Target: NlpE N-terminal domain-containing protein from Myroides guanonis: MKYLILFSLITLSIACSQKDLIIQNIEKNIGSKISKEVKKVYIINENSIACIKCFNAFISYVQDKELDKDELLIVNNTGNSVDIDSFKTKKNTYIMHDYDFISEPHLGVMYIKNSKTDSILNITPENIMDFITSNSR

Starting design, a nanobody numbered sequentially along its chain: EVQLQESGGGLVQAGGSLRLSCAASGSLPRLNIRGWYRQAPGKQREVVAVINSFGTANYVDSVKGRFTISRDNAKNTVYLQMNSLKPEDTAVYYCNVWEFGDDFYEEWGKGTLVTVSS

Backbone model:
């Protein structure tokens, strides 16, 4: 007695580990993988001028900072309105003209924990002073 | 205490040029932002241009390509070169400093009048 077993293909959509879409977008734009050690991504987009004063204060903070190996800086200077000479010699820095944003901060900090986006701080007129005070060390 | 003194205002025809100066008395901390603001009659004071300690400058769109901010650290002075002046640039121009430290500190000059005739 031979049993013909009809094998029906049940496709199980296994939920794979989700890749962080923001980190993937950063890697696509900069053309390289982000080290697993990176914990902060500073982003300066020239087109984020809702507050010229807070824009320039945030830039001053980043320009003064020596970036650690766990920190990364992206400068998107599409119209060349930011004087980038001080950024050209910084380590862990990408100067770009055509960054394609999805939900990264245009002016601010992306915090990374365990190779995933942990939080995003957008710099505003209301928070720039507290940011600089809390992070000036 | 830092005190700010503007100079270089005056009357100029449309299309003309002026250079404003702002001297600071006293010492400034290493991290500071110097700037020019203006207030036209019946309007709120608005930012014109800012420059930080590293020479990074930013401008309001209405003056981009016409105005240039610069600083001379030896003279503790900032300048605003204003070219291709328009009647709508008529205002009292104020210089300003922001200082970063344990507390934020801001000082204003007394202002200098710029009048652009048509």

Every structure described here, and every gain, loss or neutral effect reported, is a computational estimate and not a laboratory measurement.

### I33V

The first variant carried a single CDR1 mutation, I33V, in the starting design. It ranked worse, so the starting design remained the parent sequence. In the parent, I33 made apolar contact with N56 and A57 on a target helix. The variant could not be placed on the target with confidence, so the contacts of V33 are unknown. Valine is only slightly smaller than isoleucine and equally apolar, and this modest change does not clearly explain the result.

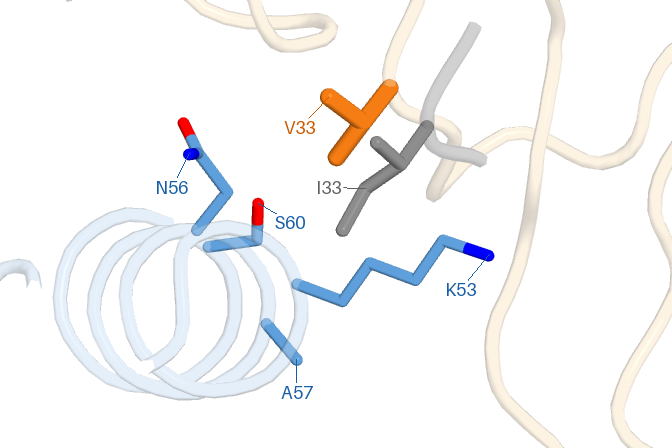
In this close-up of I33V, the old side chain is gray, the new one orange, and target residues K53, N56, A57 and S60 are blue. The close-ups each come from a single predicted structure, whose polar contacts are dashed; the text counts only contacts that most of the models share.

### N52K/W98Y/F104R

This variant combined N52K in CDR2 with W98Y and F104R in CDR3. It ranked far worse, and the parent sequence was unchanged. N52 had formed H-bonds to N56, S60 and Q63 of the target, W98 had lain against K53, A57 and M129, and F104 had touched M129. No reliable placement was obtained for the variant. One plausible contributor is F104R, which put a charged side chain where an aromatic ring had met the apolar M129. The three effects cannot be separated.

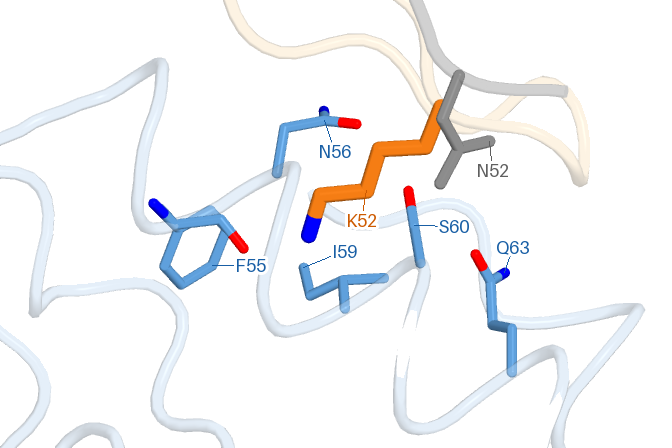
N52K is shown with the variant laid onto the parent's pose, near target residues F55, N56, I59, S60 and Q63.

### F54L/W98Y/F100N

Here F54L in CDR2 was joined by W98Y and F100N in CDR3. The variant was predicted to destabilize the complex strongly and was not carried forward. In the parent, F54 contacted Q63 and D64, W98 covered K53, A57 and M129, and F100 sat against A57 and I132. None of these contacts could be confirmed afterwards, because the predicted binding position was uncertain. Polar asparagine probably suited the apolar surroundings of F100 poorly, though the other two mutations may have mattered as much.

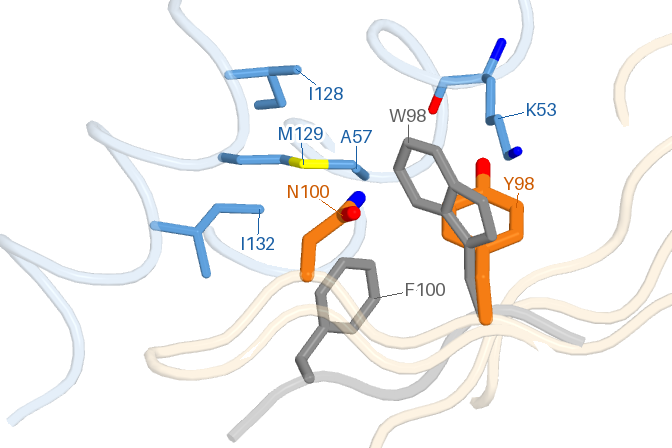
F100N and W98Y are shown with the variant laid onto the parent's pose, near target residues K53, A57, I128, M129 and I132.

### I33S/N52L/D102S

The next variant changed all three loops: I33S in CDR1, N52L in CDR2 and D102S in CDR3. It ranked far worse than the parent sequence, which was kept. I33 had supplied apolar contact to N56 and A57, and N52 had supplied H-bonds to N56, S60 and Q63; D102 had no steady contact with the target. The model gave no dependable arrangement for the variant. Leucine cannot form the side-chain H-bonds of asparagine, which may account for part of the loss, but the variant does not isolate that mutation.

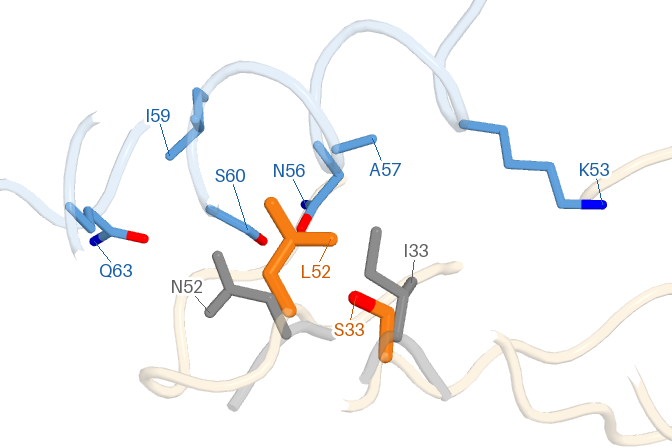
N52L and I33S are shown with the variant laid onto the parent's pose, near target residues K53, N56, A57, I59, S60 and Q63.

### L31N/F54L/T56V

L31N in CDR1 was combined with F54L and T56V in CDR2. A large drop in ranking followed, and the parent sequence stood. L31 had rested against D64, and F54 against Q63 and D64. T56 had reached N56 through a backbone H-bond, formed a further H-bond to Q63 and touched I59. The variant's position on the target was not predicted with confidence. Valine lacks the hydroxyl group of threonine, so a lost H-bond to Q63 is one possible cause among the three mutations.

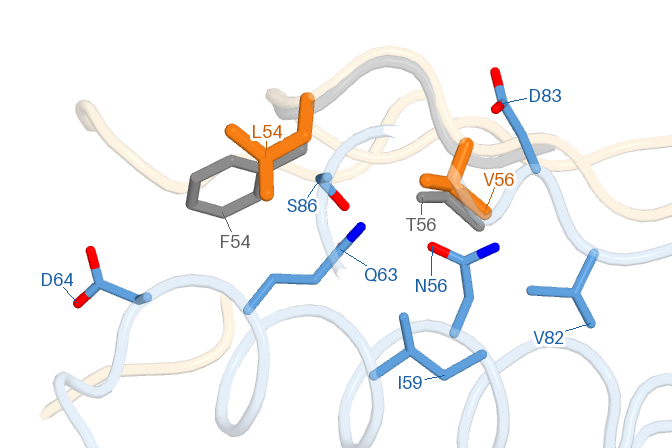
T56V and F54L are shown with the variant laid onto the parent's pose, near target residues N56, I59, Q63, D64, V82, D83 and S86.

### P29S/D103E

This variant paired P29S in CDR1 with D103E in CDR3. It ranked better and became the new parent sequence. Neither P29 nor D103 had made a steady contact with the target, and neither S29 nor E103 made one afterwards. D103E kept the negative charge, while P29S replaced a rigid residue with a small polar one. The contacts do not explain the gain, nor do they show which of the two mutations was responsible.

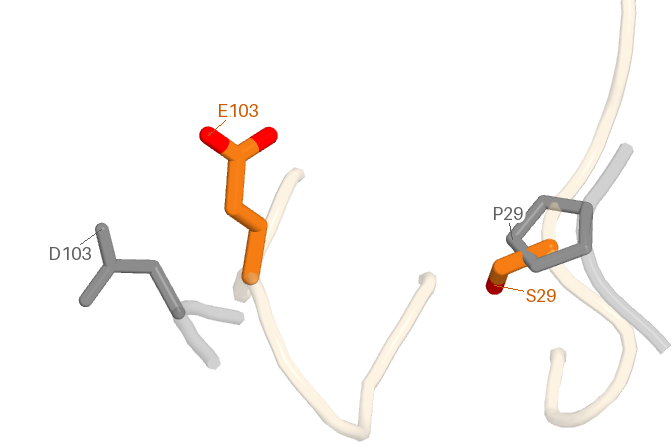
P29S and D103E are shown in close-up, with no target residue near enough to be drawn.

### L31I/N58P

On the new parent sequence, L31I in CDR1 was tested together with N58P in CDR2. The variant was predicted to destabilize the complex by a wide margin and was dropped. L31 had contacted D64. N58 had touched F55, formed an H-bond to N56 and used its side chain for another to the backbone of S81. The variant had no trustworthy binding position. Proline has no side-chain group for H-bonding, so N58P may have cost more than the conservative L31I, although the pair was never split.

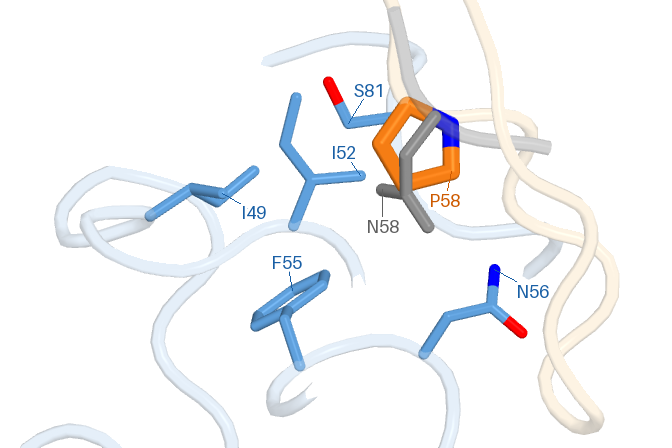
N58P is shown with the variant laid onto the parent's pose, near target residues I49, I52, F55, N56 and S81.

### L31E/Y59N/W98Y

Three mutations were made here: L31E in CDR1, Y59N in CDR2 and W98Y in CDR3. The variant ranked far worse, leaving the parent sequence as it was. L31 had lain beside D64, Y59 had only grazed I52, and W98 had made broad contact with K53, A57 and M129. The interface could not be modelled confidently after the changes. L31E introduced a negative charge near the acidic D64, and repulsion between them is a likely, but unisolated, part of the loss.

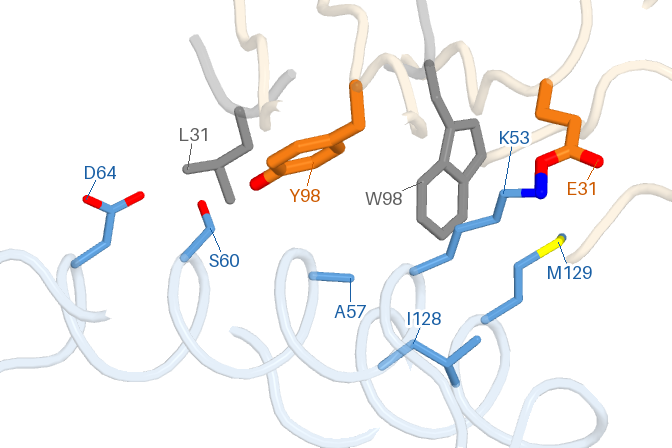
W98Y and L31E are shown near target residues K53, A57, S60, D64, I128 and M129.

### N52D/F54Y/F104Y

This variant carried N52D and F54Y in CDR2 and F104Y in CDR3. It fell far below the parent sequence, which was retained. N52 had formed H-bonds to N56, S60 and Q63, F54 had covered S60, Q63 and D64, and F104 had touched M129 and T133. No confident interface was predicted for the replacements. Both tyrosines kept an aromatic ring but added a polar hydroxyl, while N52D added a negative charge. That charge may have disturbed the H-bonding around N52, but the combination leaves the cause open.

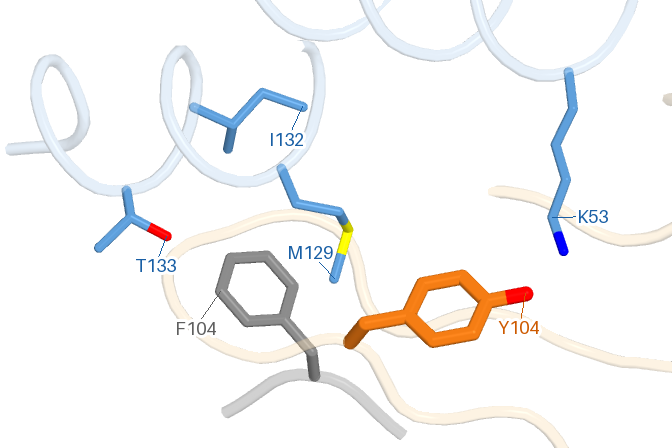
F104Y is shown with the variant laid onto the parent's pose, near target residues K53, M129, I132 and T133.

### I33N/F54E/F100Y

I33N in CDR1, F54E in CDR2 and F100Y in CDR3 were introduced together. The variant was predicted to be much less stable in complex, and the parent sequence did not change. I33 had contacted N56 and A57, F54 had met S60, Q63 and D64, and F100 had lain against A57, S60 and I132. The predicted placement was again unreliable. F54E exchanged an aromatic ring for a negative charge close to D64, so repulsion may have contributed alongside the other two mutations.

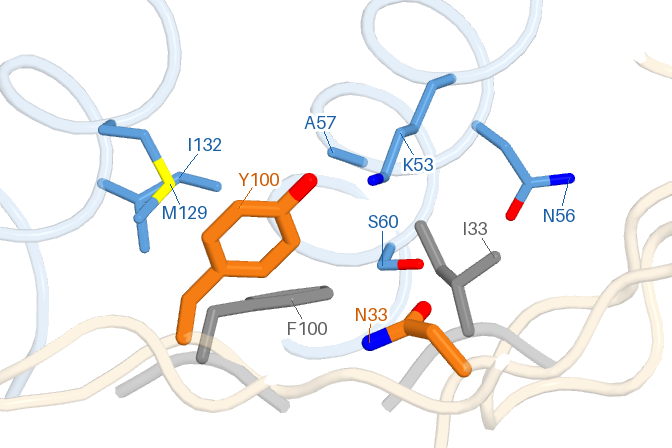
F100Y and I33N are shown with the variant laid onto the parent's pose, near target residues K53, N56, A57, S60, M129 and I132.

### R34M

A single CDR1 mutation, R34M, was tested next. The variant ranked better and replaced the parent sequence. R34 had no steady contact with the target, and neither did M34. The mutation removed a positive charge and left an uncharged, mostly apolar side chain. Because it stood alone, the predicted gain belongs to R34M, but the interface contacts offer no explanation for it.

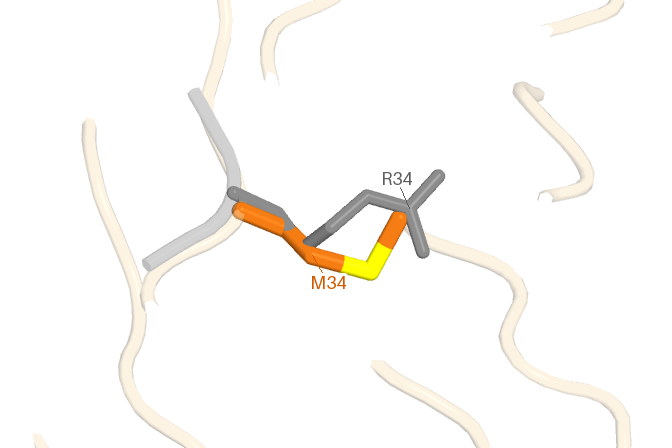
R34M is shown in close-up, with no target residue near enough to be drawn.

### I33V/E99D/Y105R

I33V returned in this variant, now with E99D and Y105R in CDR3. The combination was predicted to stabilize the complex and became the parent sequence. V33 kept the contacts of I33 with N56 and A57, while positions 99 and 105 had no steady target contact before or after. Elsewhere, framework residue Y37 gained an H-bond and further contact with K53, and V50 shifted from I52 to K53. T56 lost its contact with I59, and F100 lost S60. The added contact with K53 may have outweighed these losses, but no single mutation can be credited.

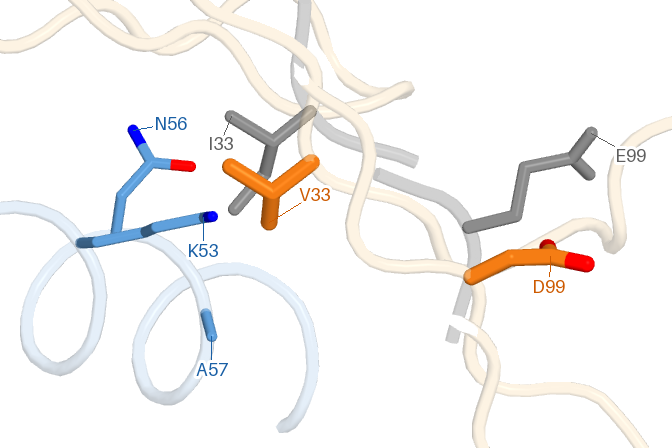
I33V and E99D are shown near target residues K53, N56 and A57.

### N52Y

This variant changed only N52, to tyrosine. It ranked far worse, and the parent sequence was kept. In the parent, N52 had formed a backbone H-bond to N56, side-chain H-bonds to the backbone of N56 and to the side chains of N56 and Q63, and close contact with S60. The variant could not be positioned reliably. Tyrosine is much larger than asparagine, and its bulk probably did not fit this closely contacted site. Here the loss can be assigned to position 52 itself.

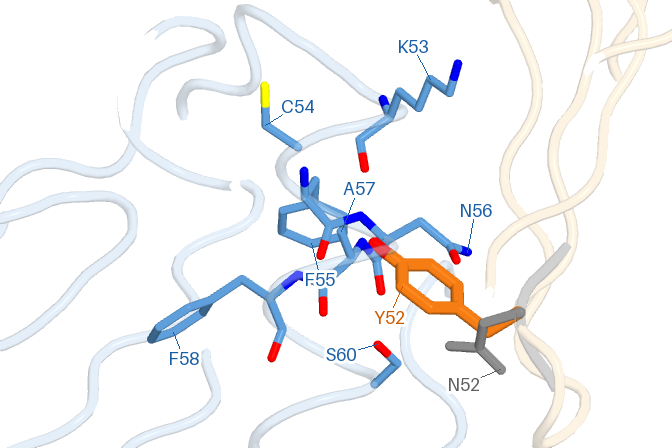
N52Y is shown with the variant laid onto the parent's pose, near target residues K53, C54, F55, N56, A57, F58 and S60.

### V33I/N96H

V33I in CDR1 reversed an earlier change and was paired with N96H in CDR3. The variant ranked far worse and was not adopted. I33 still contacted N56 and A57. N96, however, had formed an H-bond to K53, whereas H96 made only marginal contact with it. Y37 also lost its H-bond and contact with K53, and V50 no longer touched that residue. The weakened contact with K53 is the likeliest reason for the result, although the two mutations were not tested apart.

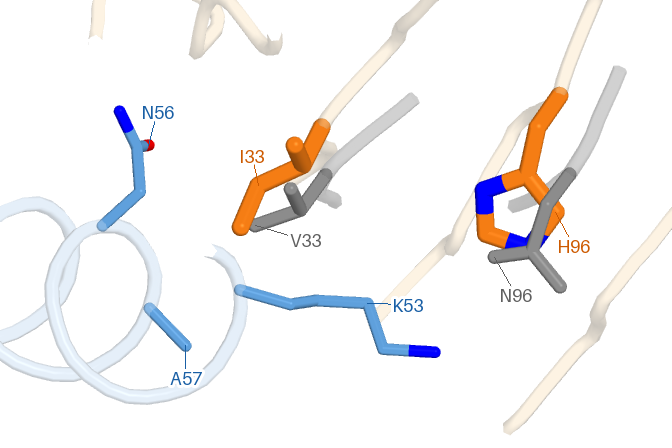
V33I and N96H are shown near target residues K53, N56 and A57.

### V33E/F54L

The last variant joined V33E in CDR1 to F54L in CDR2. It was predicted to destabilize the complex severely, so the parent sequence stood. V33 had contacted N56 and A57, and F54 had covered S60, Q63 and D64. No confident placement emerged. V33E put a charge where a small apolar side chain had been, which may have been costly, but F54L could also have contributed.

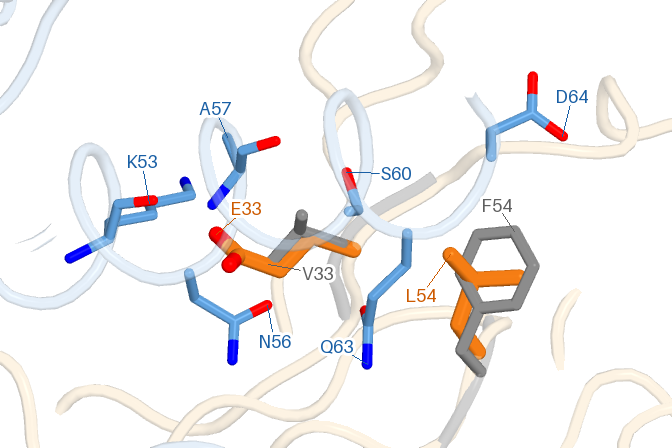
V33E and F54L are shown with the variant laid onto the parent's pose, near target residues K53, N56, A57, S60, Q63 and D64.

### Final design

The best design was the parent sequence established by I33V/E99D/Y105R, which also carried P29S/D103E and R34M. It ranked far better than the starting design, with a confidently predicted interface.

Final design: EVQLQESGGGLVQAGGSLRLSCAASGSLSRLNVMGWYRQAPGKQREVVAVINSFGTANYVDSVKGRFTISRDNAKNTVYLQMNSLKPEDTAVYYCNVWDFGDEFREEWGKGTLVTVSS

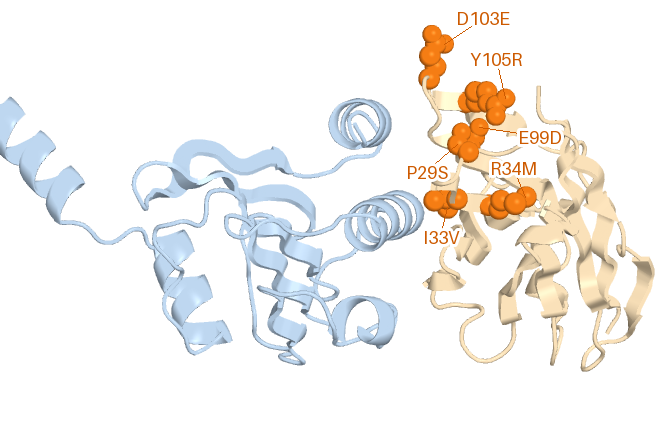
The whole final complex is shown with the target pale blue, the binder pale orange, and the side chains that differ from the start as orange spheres.

### What this target wants from a binder

The predictions favored a binder that covers the helical surface from I52 to D64 and reaches M129 and I132. N52 had the clearest requirement: a compact, uncharged side chain able to form H-bonds with N56 and Q63. N52Y failed alone, and lysine, leucine and aspartate failed in combinations. T56 and N58 also supplied H-bonds, and T56V and N58P appeared only in losing combinations.

Aromatic side chains were favored at F54, W98, F100 and F104. Every replacement tried there accompanied a large loss, even tyrosine, but always with other mutations. Position 33 favored a small or medium apolar residue. Valine lost alone in the starting design yet was present in the best one, so the choice between valine and isoleucine depended on context. L31 was best left as leucine, with the same doubt about combined mutations.

Charge mattered at the edges. In the final model, R30 paired with D64 and E106 with K53; neither binder residue was varied, so their importance is inferred from contacts alone. Y37 and N96 also held K53 through H-bonds, and N96H coincided with the loss of both. The predictions advise against negative charge near D64 and polar or charged residues in the apolar contacts. Positions without steady target contact, such as 29, 34, 99, 103 and 105, tolerated change and accompanied every gain, for reasons the contacts do not reveal.